Fitting a helical minibinder to a RepL domain protein

How does a small helical protein grip a surface where long, positively charged side chains mingle with tyrosines, serines and alanines? Charged and polar groups give up favorable contacts with water when they are covered, so a binder has to balance that cost against what it gains from pairing and packing.

The target is a plasmid replication protein RepL domain-containing protein from Candidatus Verstraetearchaeota, and the binder is an 82-residue minibinder. All structures and binding effects described here are computed, and none has been measured.

Target sequence: MVISMPRRIVNTARRSGKMFFNAQSISSNMAIKEIMEVVFTNAESYKEIATVLLDWMRMKSDQEGRGQTRWVTTSELSQYVNERLTVRRRSAAYAVLKNYLIPLGIIEYRLSESKYVISREFPGALKRLAEAYLKWTS

Starting binder sequence: NPKIAMYEGQLATLNGILQVVIEAMADLQIDIEDLEEDPDSQSPKIQGMIASDERQYDALEAIGKGIDKIKAKIYQKIKEEQ

Computed backbone of the complex, before any changes:
Amino acid sequence: MVISMPRRIVNTARRSGKMFFNAQSISSNMAIKEIMEVVFTNAESYKEIATVLLDWMRMKSDQEGRGQTRWVTTSELSQYVNERLTVRRRSAAYAVLKNYLIPLGIIEYRLSESKYVISREFPGALKRLAEAYLKWTS
Amino acid sequence: NPKIAMYEGQLATLNGILQVVIEAMADLQIDIEDLEEDPDSQSPKIQGMIASDERQYDALEAIGKGIDKIKAKIYQKIKEEQ
């Protein structure tokens, strides 16, 4: 979808919502809810909506037998959101997708296929950040 | 059944409008968040911009709720035809 004019480019190019965490609290055993608590440190409603969406997408994709790469169609997401959420929570779900999950590389939107894909770009970016820091320390 | 086909067409149109409403609400929500994170967010100017966005959001929410009510009536009409 193309927006004819940006709403706001005035003060910053950065998304709101900030990751902040105590390094001692990070574990490879964390569930998706705990991962979202790291991603959405001060945005309680967003972490709840993100968790719900990601769990549903994983479940829906597995139920449909879509293999190792998990995805849902835009129609499937629209139906889920419309059937399960109030109007306000529907808008929040799309805001979380557009402003957080997609830019972070947790979700990839594939326009030509009309689908949302659970993406490995997020862990790839974190790995690259970790590697960059290690190079600086060496 | 031609009545059911007509109602299904109405639902498809309403769903298209609803999607536009929901996405516009999401864009306003994003803009409000950006304004609230501004270092000068408490200034009268930025508070005025937030209030304006909140009024637009509330208006769109009312429209979305109205569309949901119309859809509910159409679903009932479909049930009555079956």

At the start, binder helix 1 lies across target Ser91, Tyr94 and Ala95, while helix 2 presents acidic side chains to target Arg88 and Arg90. Each trial mutates the running best, initially this starting design, and is compared with it.

1. What happens when E37N removes a negative charge from the end of helix 1? Prediction: a gain in binding. Binder Glu37 rests against target Ser16 and forms a salt bridge with Lys18, whereas Asn37 makes a hydrogen bond to Ser16. Binder Ile22 also loses contact with target Ser91. The shorter, neutral amide may suit this polar edge well enough to offset the lost ion pair. E37N is carried forward.

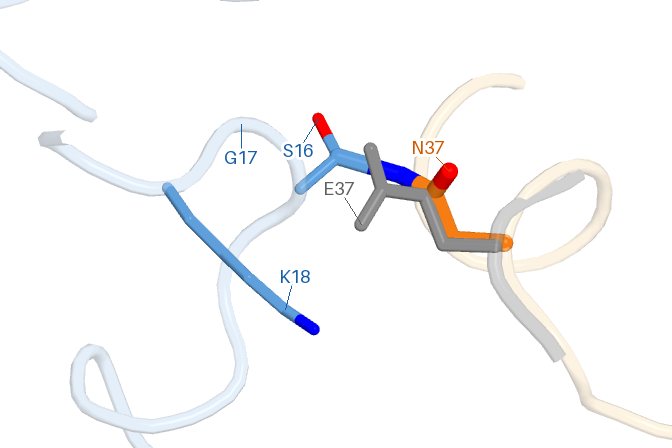
E37N near target Ser16 and Lys18, with the old side chain gray, the new one orange and target residues blue. In every panel, a dashed line is a polar contact in that particular model; the text counts only contacts that most of the models share.

2. Does it matter if K71R exchanges one positive side chain for another on helix 2? Prediction: the variant binds far more weakly. Binder Lys71 has no consistent partner on the target, yet with arginine there the binder cannot be placed reliably. The contacts do not explain this result.

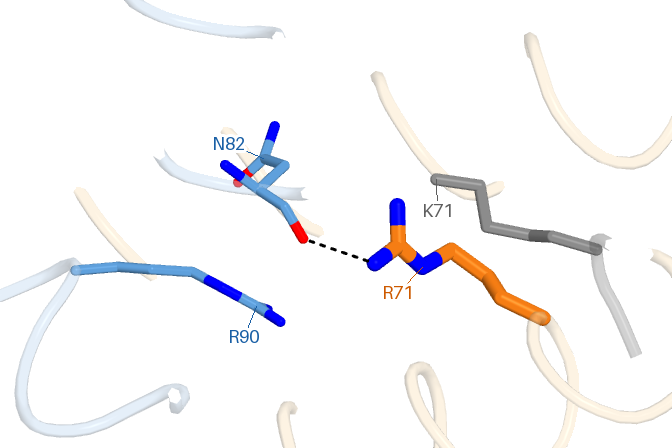
K71R with target Asn82 and Arg90.

3. How does the binder respond when E61D shortens an acid on helix 2? Prediction: a large loss of affinity. Binder Glu61 lies against target Arg88 and forms a salt bridge with it, while the Asp61 variant yields no dependable model of the complex. Aspartate keeps the charge but is one methylene shorter, which suggests that reach matters here.

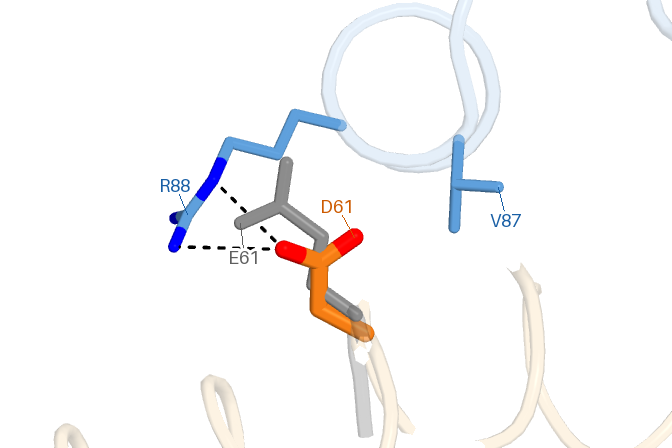
E61D with target Val87 and Arg88.

4. What does an aromatic ring do on helix 1 in E33Y? Prediction: the mutation is expected to reduce affinity. Binder Glu33 makes a hydrogen bond to target Tyr100. Tyr33 gives that up and leans on target Ser16, and binder Asp31 picks up a contact with target Arg8. The new packing apparently does not repay the lost bond.

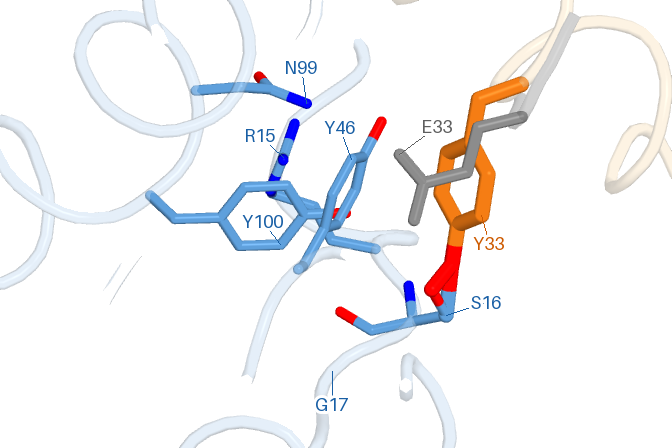
E33Y among target Ser16, Tyr46 and Tyr100.

5. And what of the larger ring in E33W? Prediction: it is disfavored by the calculation. Binder Trp33 hydrogen-bonds to target Tyr46 and nestles against Tyr46, Ala95 and Tyr100, while binder Ile22 regains target Ser91. Like tyrosine, however, it lacks glutamate's hydrogen bond to Tyr100. Together these trials suggest that the polar pairing is worth more than aromatic coverage.

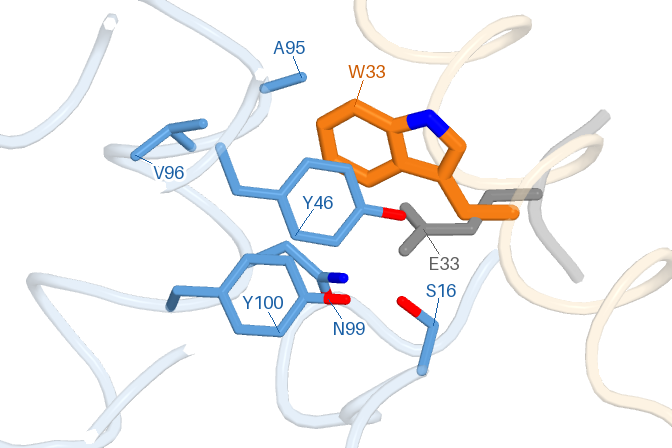
E33W among target Tyr46, Ala95 and Tyr100.

6. What follows when E23F/D34Q/E54R replaces acids on both helices? Prediction: binding is sharply diminished. Beforehand, binder Glu23 grazes target Tyr94 and Lys98, Asp34 forms a salt bridge with target Arg15, and Glu54 has no lasting contact. Afterward, the binding arrangement is uncertain. Shedding negative charge against a basic surface is a plausible cause, but no single mutation can be blamed.

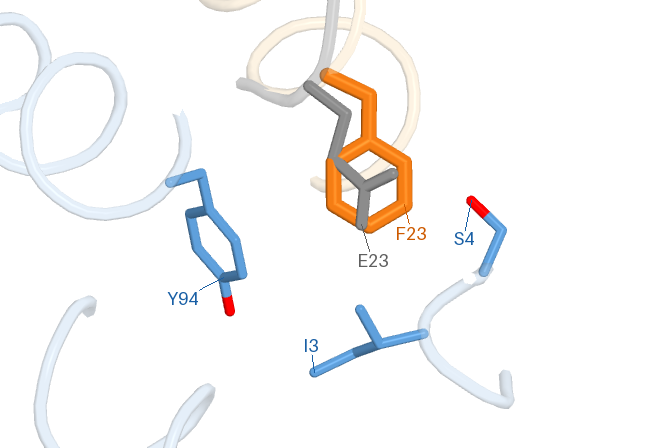
E23F near target Ile3, Ser4 and Tyr94, with the variant overlaid on the earlier design's pose.

7. How does I22Y, a branched side chain traded for a phenol on helix 1, fare? Prediction: the calculation strongly disfavors it. Binder Ile22 sits among target Val87, Arg90 and Tyr94, and with Tyr22 no reliable complex emerges. The long, rigid ring may be too large for the space between those residues.

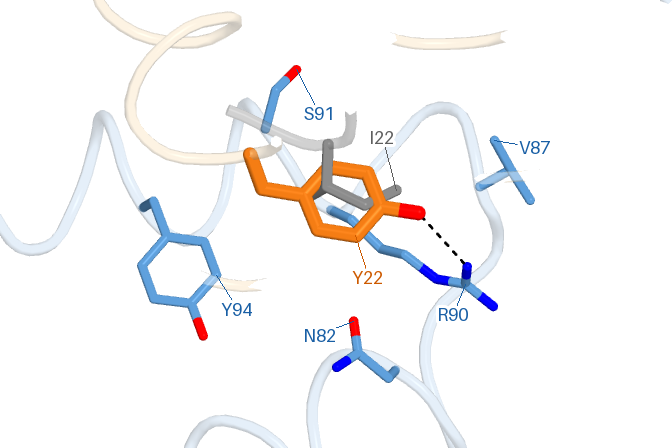
I22Y among target Val87, Arg90 and Tyr94.

8. What is the combined effect of L18Y/D34Q/E61L? Prediction: much weaker binding. In the running best, binder Leu18 only brushes target Asn82 and Arg90, while Asp34 and Glu61 pair with target Arg15 and Arg88, respectively. The variant's position on the target is unresolved. Neither glutamine nor leucine can form a salt bridge, which may explain the loss, although the new tyrosine could also contribute.

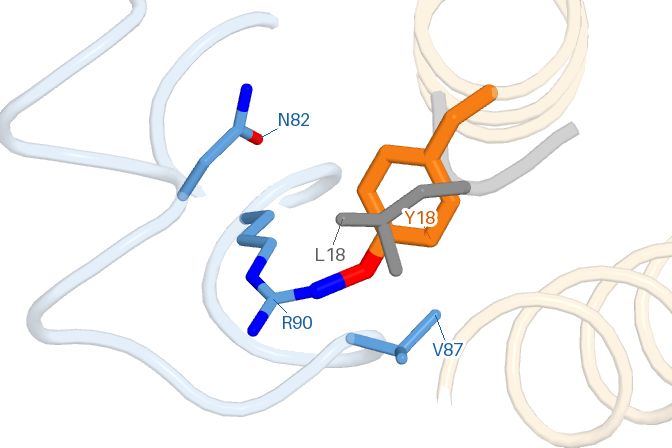
L18Y with target Asn82, Val87 and Arg90.

9. What happens when Q19Y swaps an amide for a phenol on helix 1? Prediction: affinity is expected to fall steeply. Binder Gln19 hydrogen-bonds to target Ser78 and Tyr94, whereas Tyr19 rests against target Met1 instead. Tyrosine can also form hydrogen bonds, but its ring probably holds the hydroxyl too far out for these partners.

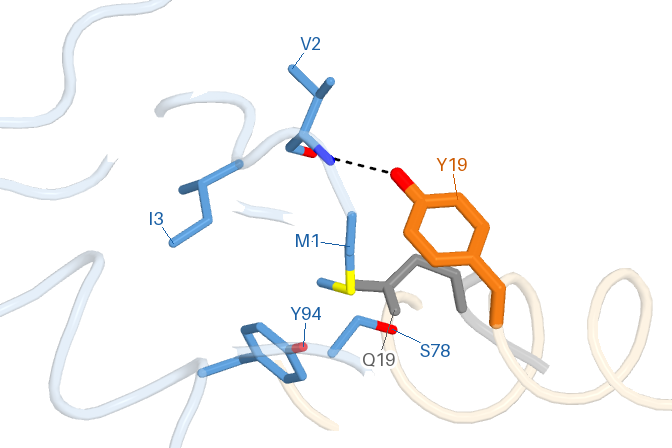
Q19Y with target Met1, Ser78 and Tyr94.

10. What does Q29L, an amide exchanged for a hydrocarbon, do to helix 1? Prediction: the variant binds far more tightly. Binder Gln29 hydrogen-bonds to target Ser91 and touches Ala92. Leu29 forfeits the bond but fits against target Ser91, Ala92 and Ala95, and binder Ile22 recovers its contact with Ser91. The alanine methyl groups offer an amide nothing to bond with, so covering them with leucine probably buries nonpolar surface at a lower cost in displaced water. The running best becomes Q29L/E37N.

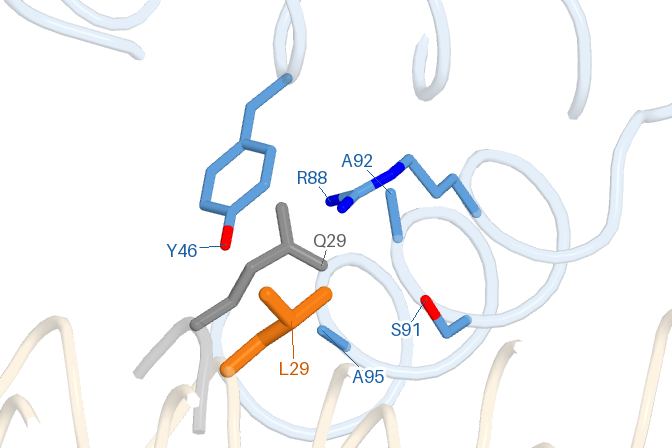
Q29L facing target Ser91, Ala92 and Ala95.

11. Where does I30Y/N37D/E61Q leave the binder? Prediction: with a large loss in binding. Binder Ile30 lies against target Ala95, Lys98 and Asn99, Asn37 now has a backbone hydrogen bond with target Arg14, and Glu61 pairs with target Arg88. The variant cannot be positioned with any certainty. Crowding at position 30 and the missing charge at 61 are both plausible causes, but the mutations' effects cannot be separated.

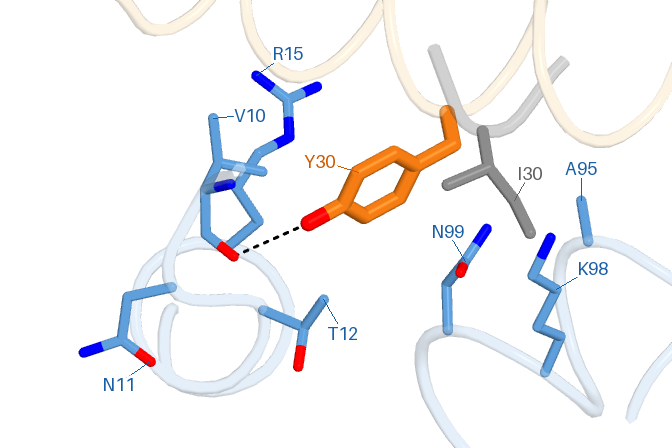
I30Y near target Ala95, Lys98 and Asn99.

12. How does a polar side chain of similar size behave in I22N? Prediction: it diminishes binding. Binder Ile22 contacts target Val87, Arg90, Ser91 and Tyr94. Asn22 keeps Arg90 and Tyr94 and adds a hydrogen bond to target Asn82. The binder also shifts, bringing its Leu18 against target Asn82 and its Glu61 against target Val87. Satisfying the amide may draw the helices into a less favorable position.

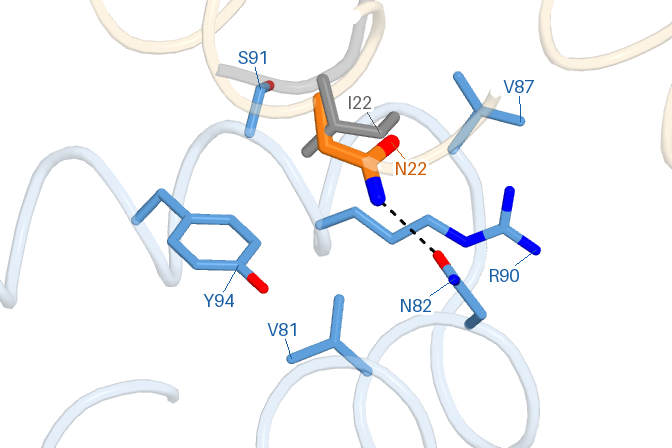
I22N with target Asn82, Arg90 and Tyr94.

13. What about the smaller polar side chain of I22S? Prediction: essentially no change. Of isoleucine's partners, binder Ser22 keeps only target Tyr94. Binder Asn15 gains a backbone hydrogen bond with target Asn82, Leu18 settles against the same residue, and Glu23 meets target Tyr94. Meanwhile, binder Gln19 loses its bond to Tyr94 and Leu29 leaves target Ala92. These changes appear to cancel, and the running best keeps Ile22.

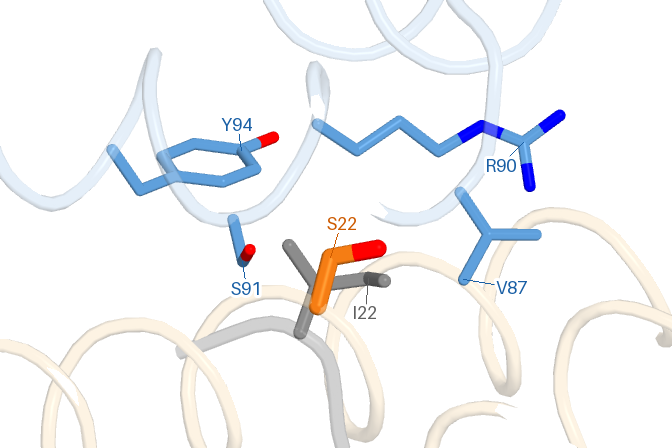
I22S among target Val87, Ser91 and Tyr94.

14. Does P39I, in the loop after helix 1, alter binding? Prediction: affinity stays about the same. Binder Pro39 has no persistent contact, and Ile39 merely skims target Arg14, while binder Lys65 gains a contact with target Val87. The isoleucine probably buries too little surface to matter, and it is not carried forward.

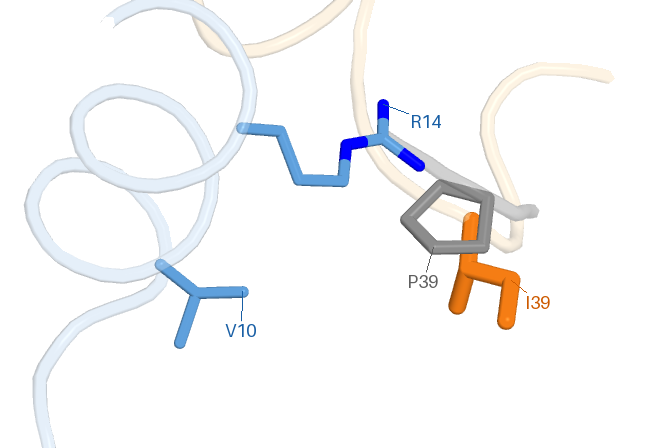
P39I near target Val10 and Arg14.

15. What results from M25V/N37D/Y57D, which spans both helices? Prediction: the combination is expected to reduce affinity greatly. Binder Val25 keeps methionine's contact with target Ser91 but not Val87. Asp37 trades the backbone bond with target Arg14 for a glancing contact with Arg15. Asp57 loses both the tyrosine's packing against target Arg88 and its hydrogen bond to Ser91. The binder moves: its Ile22 leaves target Val87 and gains a backbone bond with Ser91, its Leu29 leaves Ala95, and its Asp58 loses a salt bridge to Arg88. Individual effects are unknown, but added negative charge seems a poor substitute for fit, even on a basic target.

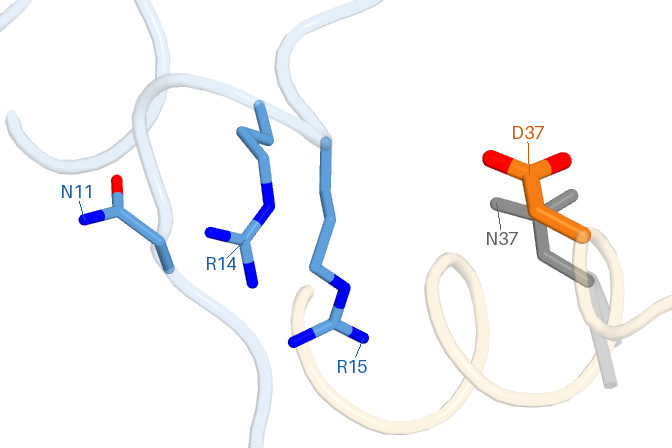
N37D near target Asn11, Arg14 and Arg15.

16. How does Q19D/I22S/E23H, on neighboring turns of helix 1, fare? Prediction: it is expected to enhance affinity. Binder Asp19 hydrogen-bonds to target Ser78 and Asn82, where glutamine bonds to Ser78 and Tyr94. Ser22 again keeps only target Tyr94, and His23 rests against that ring, which Glu23 only grazes. Binder Leu18 gains target Asn82, and binder Glu61 and Lys65 gain target Val87, though Leu29 loses target Ala92. Since I22S alone is neutral, the gain probably involves one or both of the other mutations, perhaps in cooperation with it. The whole set is kept.

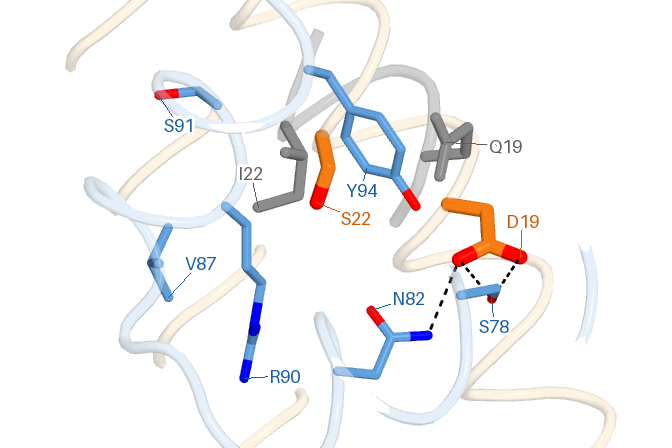
I22S and Q19D with target Ser78, Asn82 and Tyr94.

The overall best design carries Q19D/I22S/E23H/Q29L/E37N and is predicted to bind far more tightly than the start, with a confidently modelled interface.

Final binder sequence: NPKIAMYEGQLATLNGILDVVSHAMADLLIDIEDLENDPDSQSPKIQGMIASDERQYDALEAIGKGIDKIKAKIYQKIKEEQ

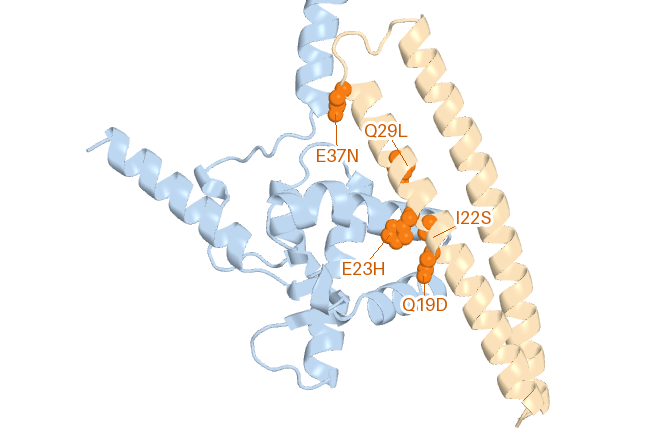
The whole final complex, with the target pale blue, the binder pale orange and side chains that differ from the start as orange spheres.

What does this target want from a binder? The predictions favor a nonpolar center on helix 1, where binder Met25, Ala26, Leu29 and Ile30 cover the surface around target Ser91 and Ala95. Leucine at 29 has the clearest support. Around that center they favor well-placed polar groups: binder Glu33 for target Tyr100, a neutral asparagine at 37, and Asp19, Ser22 and His23 as a set facing target Ser78, Asn82 and Tyr94.

On helix 2, the predictions favor keeping the full reach of Glu61, which joins Tyr57 against target Arg88. In the final model, binder Asp68 also pairs with target Arg90, and binder Lys71 and Tyr75 engage target Glu83. The calculation disfavors tyrosine at binder positions 19 and 22, asparagine at 22, tyrosine or tryptophan at 33, aspartate at 61 and arginine at 71. It also disfavors each tested combination that removes an acid paired with a target arginine.